Designing a nanobody against an archaeal Rieske protein

A phenylalanine stands out among the aliphatic and acidic side chains of a site built mostly from beta strands. It belongs to the target, a Rieske (2Fe-2S) protein from a Halobacteriales archaeon, and the binder facing it is a 123-residue nanobody.

Target sequence: MTQVLICHVDELPVGERKIVELEGKSIGVFNIEGKYYAASNTCPHRGGPVCTGRVGNELLADFVGVGLRVKEHFGPNLVLACPWHGWEFNMETGVHLGDPQISLPVYTVTVQDKEIFIEI

Starting nanobody: QVQLQESGGGLVQAGGSLRLSCTASGRTFRYYNMGWFRQAPGKEREFVATVRANDGSTDYADSVKGRFTISRDNAKNTVYLQMNSLKPEDTAVYYCAAGGAGSESYDGASLYWGQGTQVTVSS

Predicted starting complex, target first:
């Protein structure tokens, strides 16, 4: 495992992301509500720039009562959605929401002395 | 946070050589992409050379290729710029800079900077 310095914490404020090129890989690094995430910017579907996509909580549906009424709510898991075809991946694990055999590489992010590192 | 100190500037005749040094203190140097920039009177600061932390790769401005060589010594927390075949056009204040892969080294906005060292090349 190799640590690579990305930037100072002030260069990646809450709600922001950076896309960097490292060793031939395109990688997105995110600050989401004070927690850092990193993932490959190459969607396993067709290579789209997945880290340019929307991040939000997973939309879940419950059946309530008789008659099959669906009630929607947001779960605790953050999801990254590829902008090309809308494939969705768990931000923590990289696993595709619909098919657990499909995943996006994710990387450990650490902060040392207010500097953001990823392990690749 | 990193503090950078340049040294090795001076007056030299055209065709001569100088070696600039930049020492980082108080921080682990090996994680930083290191570079040199310069600013001549009345001009904007311009990129000269960079050497990357993760793979040691280098890049140079076209105006200095073949004449300048950047290198780093991680054990000494030092980056060097060997400047050969100097021309009057190389006269400038030379700045050492440091940053990460997410910092834009060419525009300089997110880099840590040294205070600069003067290089003067006389005809």
């Amino acid at each position: 495992m190799t640590q690579v310095l990305i930037c100072h914490v002030d260069e990646l404020p809450v709600g922001e992301r950076k896309i960097v090129e490292l060793e031939g890989k395109s990688i997105g690094v995110f600050n989401i509500e004070g927690k850092y995430y990193a993932a490959s910017n190459t969607c396993p579907h067709r290579g789209g720039p997945v880290c340019t996509g929307r991040v939000g909580n997973e939309l879940l549906a419950d059946f309530v009562g008789v008659g099959l009424r669906v009630k929607e709510h947001f779960g605790p898991n953050l999801v990254l959605a590829c902008p090309w075809h809308g494939w969705e991946f768990n931000m923590e694990t990289g696993v595709h929401l619909g098919d657990p055999q499909i995943s996006l590489p994710v990387y450990t992010v650490t902060v040392q002395d207010k500097e953001i590192f990823i392990e690749i | 946070q990193v503090q950078l100190q340049e040294s090795g500037g001076g007056l030299v005749q055209a065709g001569g050589s100088l070696r600039l040094s930049c020492t980082a203190s108080g921080r682990t140097f090996r994680y930083y992409n290191m570079g040199w920039f310069r600013q001549a009177p009345g001009k904007e600061r311009e990129f000269v050379a960079t050497v990357r932390a993760n793979d040691g790769s280098t890049d140079y401005a076209d105006s200095v290729k073949g004449r300048f060589t950047i290198s780093r010594d991680n054990a000494k927390n030092t980056v060097y710029l060997q400047m050969n075949s100097l021309k009057p056009e190389d006269t400038a204040v030379y700045y050492c800079a440091a940053g990460g892969a997410g910092s834009e080294s060419y525009d300089g906005a997110s880099l840590y900077w040294g205070q600069g060292t003067q290089v003067t090349v006389s005809s």

All structures and binding outcomes here are computed, and none has been measured. Numbering runs sequentially along each chain and follows no antibody scheme.

In the starting model, that phenylalanine, F117, lies against Y31 of the nanobody's CDR1 loop. In the same loop, R27 forms a salt bridge with target D113, and Y32 meets target L5 and E115. In CDR3, A101 and G102 hydrogen bond to the backbone of the target strand carrying L5 and I6, while S103 and S110 hydrogen bond to target E11.

1. The Y31Q mutant shows reduced predicted binding compared with the starting design. The CDR1 tyrosine hydrogen bonds to target Q3 and rests against Q3 and F117, whereas the glutamine version cannot be placed reliably on the target. Glutamine can still form hydrogen bonds, so the missing aromatic ring is the likelier problem.

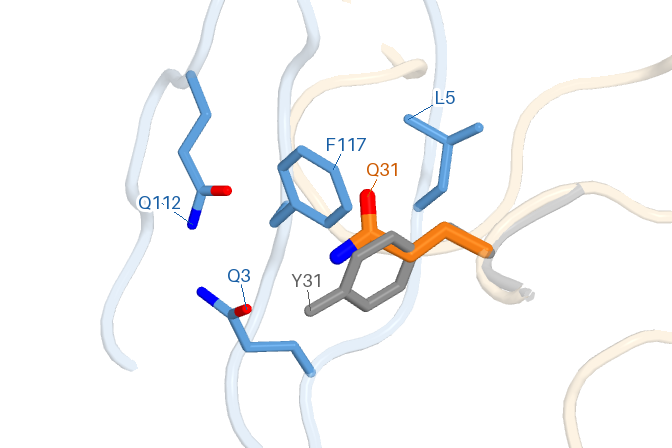
Y31Q laid onto the earlier pose, with the old side chain gray, the new one orange, and target Q3, L5, Q112 and F117 blue. The close-ups each come from a single predicted structure, whose polar contacts are dashed; a bond that most other predictions lack is treated as absent in the text.

2. If Y106W is tested, it is expected to come out ahead of the starting design. Neither ring at this CDR3 position keeps a steady contact with the target. Binder S110 gains a contact with target H8, but the contacts do not directly explain the improvement. Y106W is carried forward.

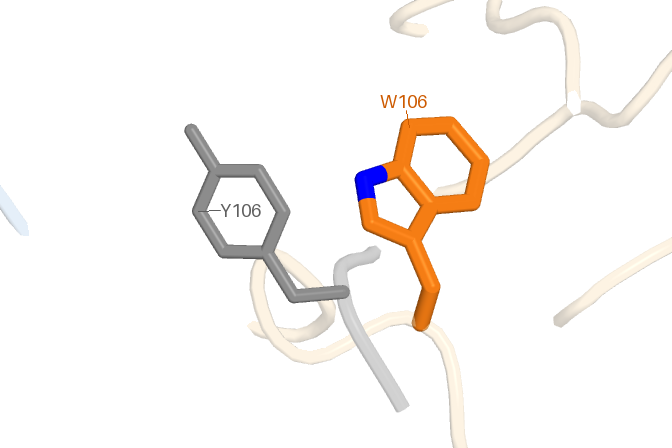
Y106W with the old binder laid onto the new pose and no target residue near enough to draw.

3. Predicted binding strength for G100P is far lower than for the best design so far. The CDR3 glycine only grazes target L5 and I6, yet with proline no dependable binding arrangement emerges. Glycine allows backbone angles that proline cannot reach, and the loop may need them to line up with the target strand.

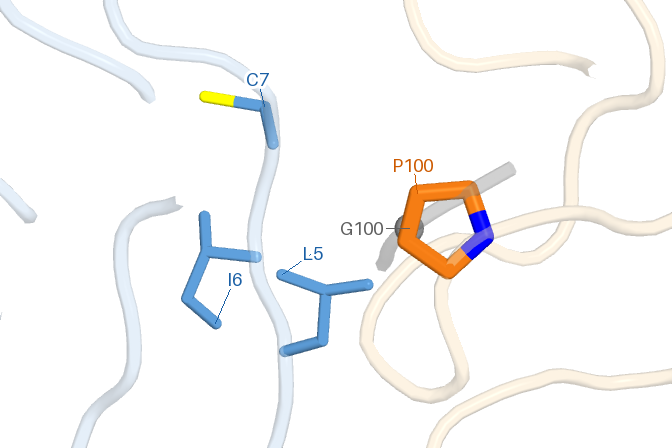
G100P beside target L5, I6 and C7.

4. Against the target, G100S makes for a much worse predicted binder than the best design so far. The glycine's light contact with target L5 and I6 again gives way to an uncertain placement. Since even serine is poorly tolerated, the position probably needs glycine's flexibility, its lack of a side chain, or both.

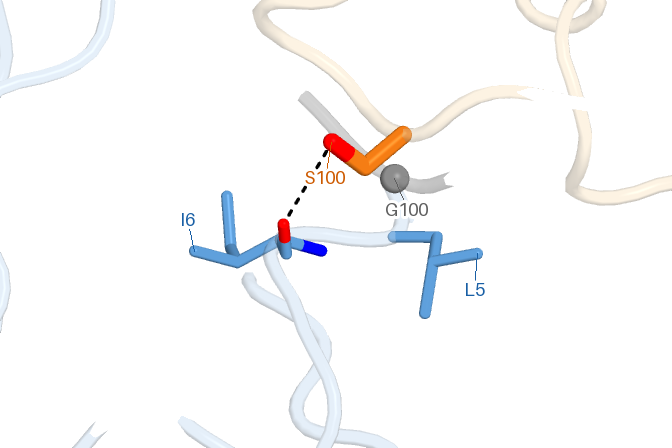
G100S beside target L5 and I6.

5. The A101P mutant shows sharply reduced binding in the model, relative to the best design so far. The alanine makes backbone hydrogen bonds with target L5 and I6, and the proline mutant finds no convincing fit. Proline has no amide hydrogen to donate and restricts the backbone, either of which could disrupt this pairing.

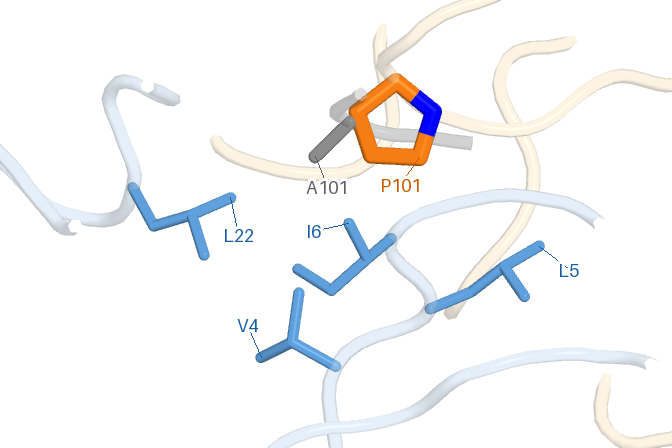
A101P with target V4, L5, I6 and L22.

6. Tested together, G100P and G102A are expected to fall far behind the best design so far. Binder G100 brushes target L5 and I6, and the G102 backbone hydrogen bonds to target I6 and K18. The double mutant has no reliable placement. G100P is already very damaging alone, so this says little about G102A.

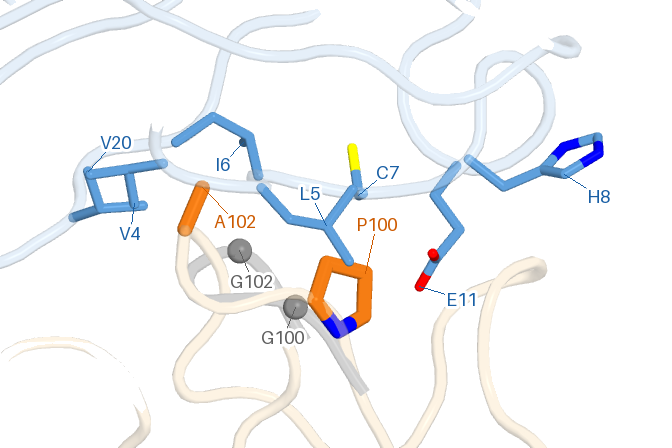
G100P and G102A laid onto the earlier pose, with target V4, L5, I6, C7, H8, E11 and V20.

7. Computed binding strength for T28L is far higher than for the best design so far. The CDR1 threonine has no lasting contact, while leucine settles against target D113, E115 and F117. Its longer, nonpolar side chain plausibly covers part of the phenylalanine ring and the carbon stems of the two acids. T28L is kept alongside Y106W.

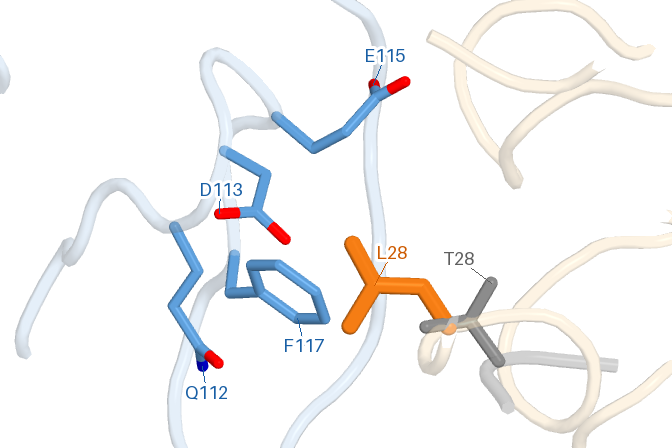
T28L with target Q112, D113, E115 and F117.

8. Combining L28H and Y31I makes for a much worse predicted binder than the best design so far. Beforehand, L28 touches target D113, E115 and F117, and Y31 touches target Q3, L5 and F117. Afterward, the nanobody's position is uncertain. Changing both partners of F117 may break up a hydrophobic cluster, though neither substitution can be blamed individually.

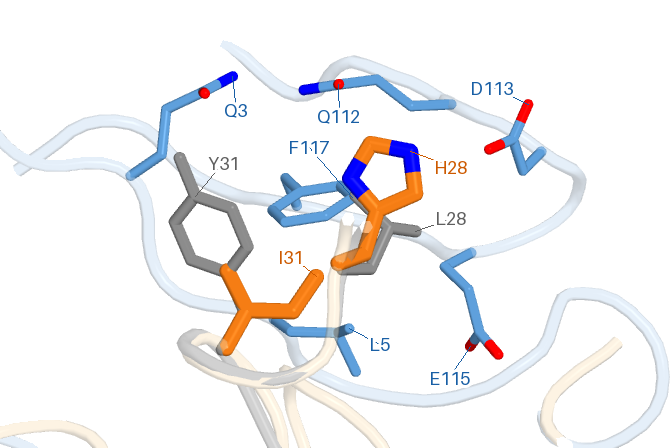
L28H and Y31I laid onto the earlier pose, with target Q3, L5, Q112, D113, E115 and F117.

9. The G100P mutant, now made in the design carrying L28, shows greatly reduced predicted binding. As before, glycine skims target L5 and I6, and proline leaves no trustworthy pose. Better packing in CDR1 apparently cannot offset this change in CDR3.

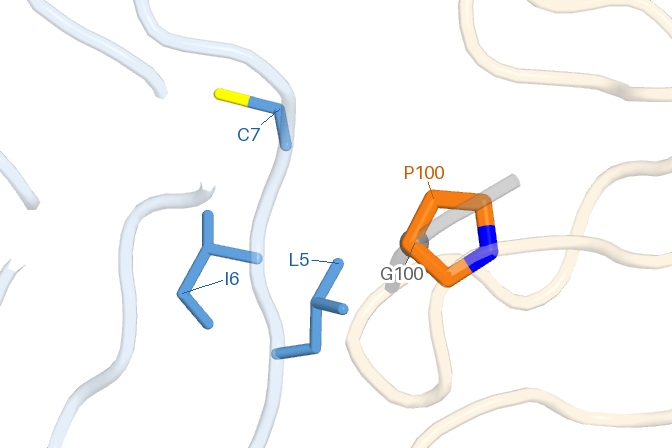
G100P with target L5, I6 and C7.

10. If G108R is tested, it is expected to come out about level with the best design so far. The CDR3 glycine lightly touches target E11, but arginine forms no steady contact despite its complementary charge. The hydrogen bond from binder S103 to E11 and the contact of binder S110 with target H8 also disappear, at little apparent net cost. G108 stays.

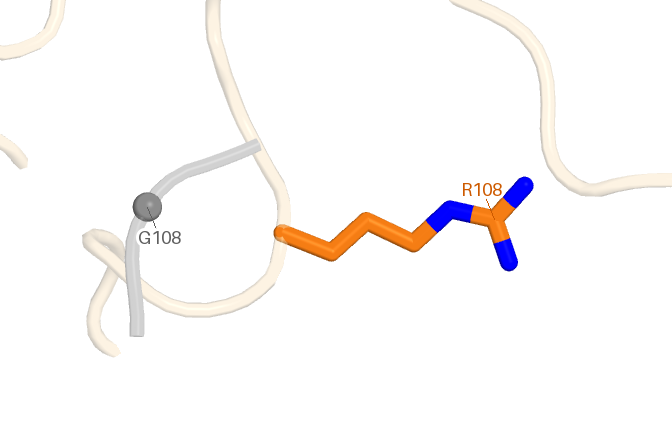
G108R with the old binder laid onto the new pose and no target residue close enough to show.

11. Modelled binding strength for Y31G with G100T is far lower than for the best design so far. The pair removes the ring that lies against target Q3, L5 and F117 and adds a branched side chain near L5 and I6. No credible pose remains. Earlier mutants suggest both positions are sensitive, but their shares cannot be separated here.

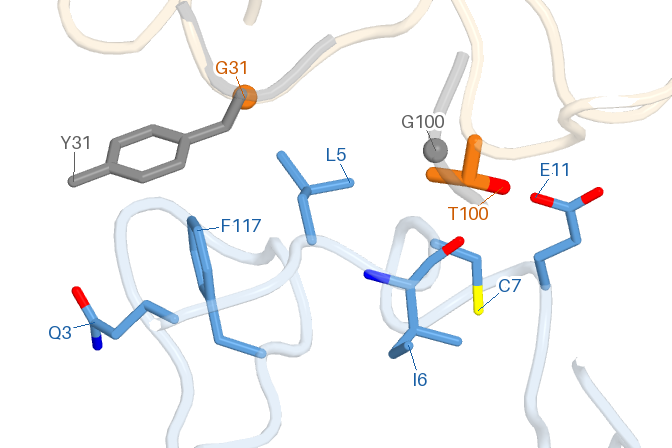
Y31G and G100T laid onto the earlier pose, with target Q3, L5, I6, C7, E11 and F117.

12. Against the target, N54G makes for an essentially unchanged binder in the prediction. This CDR2 asparagine only just reaches target E23, and glycine makes no lasting contact, so there seems to be little to lose. The best design so far keeps N54.

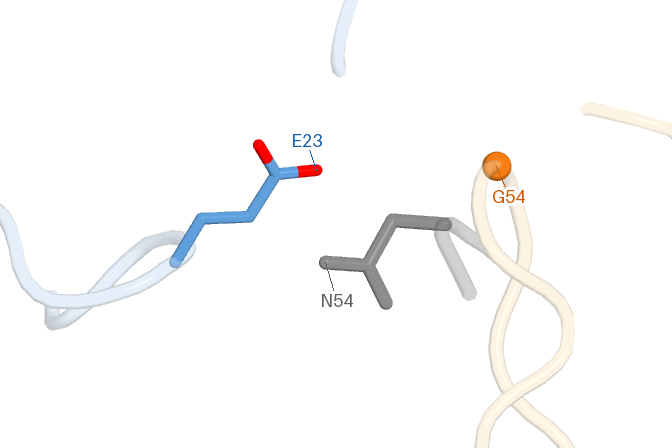
N54G near target E23.

13. The L28Y mutant shows reduced computed binding compared with the best design so far. Tyrosine still touches target D113 and F117 and adds a hydrogen bond to D113, but it loses leucine's contact with E115. Leucine's shape may suit this surface better, and a hydrogen bond that competes with water often adds little.

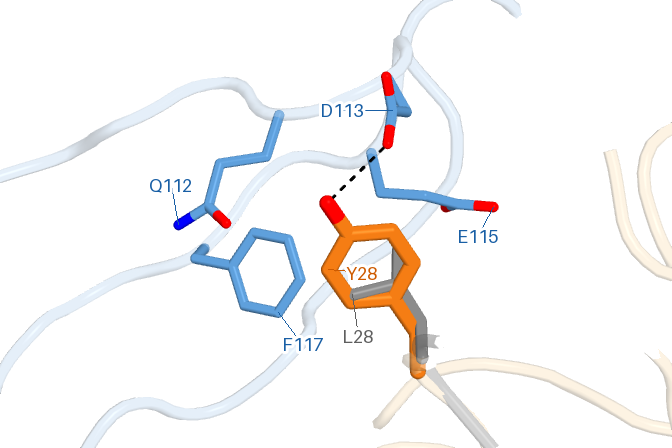
L28Y with target Q112, D113, E115 and F117.

14. If N54L and G102A are tested together, they are predicted to come out ahead of the best design so far. Where asparagine hardly reaches target E23, leucine nestles against V4, L22, E23 and I120, a largely hydrophobic patch. Binder A102 keeps the backbone hydrogen bond to target I6, loses the one to K18, and packs against both residues. Binder A101 also gains packing with I6, while S103 loses its hydrogen bond to target E11. Extra buried nonpolar surface probably explains the gain, although neither substitution is tested alone. Both are carried forward.

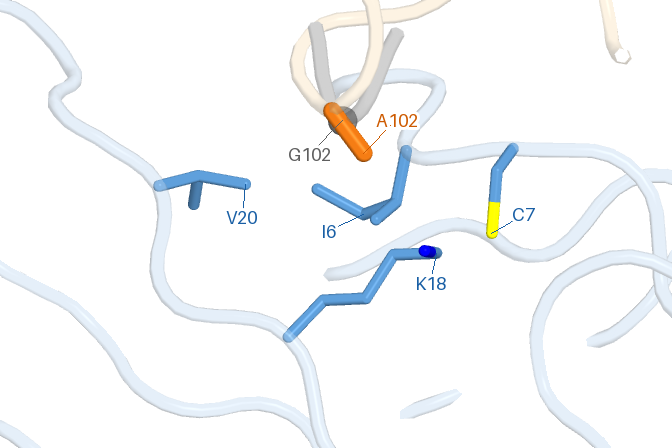
G102A with target I6, C7, K18 and V20.

15. Predicted binding strength for D55N seems level with the best design so far. The CDR2 aspartate sits near the likewise negative target E23, and neutral asparagine rests against that residue instead. Removing the like charge brings no clear benefit, perhaps because water already screens the repulsion. D55 stays.

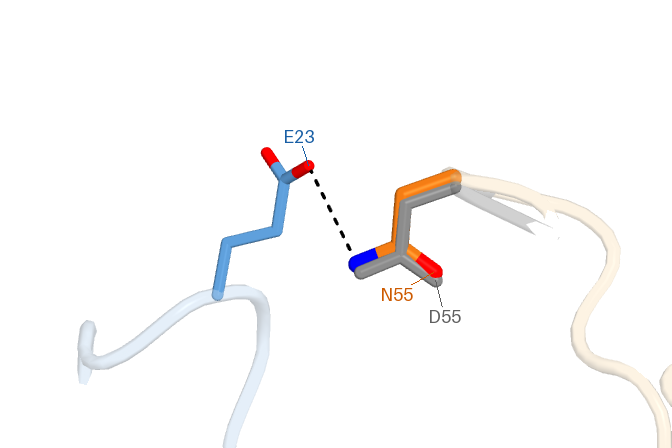
D55N near target E23.

The best design overall is mutant 14, which carries T28L, N54L, G102A and Y106W. It is predicted to bind far better than the starting nanobody, with moderate confidence in the modelled interface.

Final nanobody: QVQLQESGGGLVQAGGSLRLSCTASGRLFRYYNMGWFRQAPGKEREFVATVRALDGSTDYADSVKGRFTISRDNAKNTVYLQMNSLKPEDTAVYYCAAGGAASESWDGASLYWGQGTQVTVSS

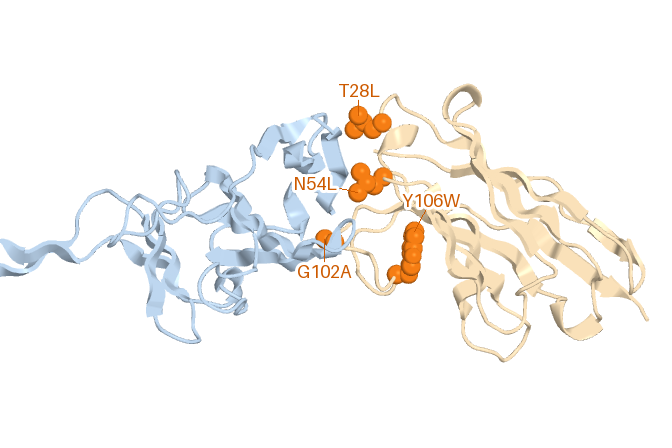
The final complex, with the target pale blue, the binder pale orange, and the side chains changed by T28L, N54L, G102A and Y106W as orange spheres.

The predictions favor a binder that surrounds target F117 with nonpolar side chains. Leucine does better than threonine or tyrosine at binder position 28, and tyrosine does better than glutamine at 31. Polar contacts border this cluster, with binder R27 pairing with target D113, and binder Y32 and Y112 hydrogen bonding to target E115.

Along target L5 and I6, the models favor backbone pairing, with glycine at binder position 100 and small residues at 101 and 102. Alanine at 102 is favored in combination with leucine at 54, which reaches the patch of target V4, L22 and I120. Tryptophan at binder position 106 also helps, for no evident reason.

The substitutions to avoid are those that replace binder G100, put proline at 101 or strip the ring from 31. Adjusting charge near target E11 or E23 brings no clear predicted gain. What this target appears to reward is well-fitted hydrophobic packing around an intact backbone pairing.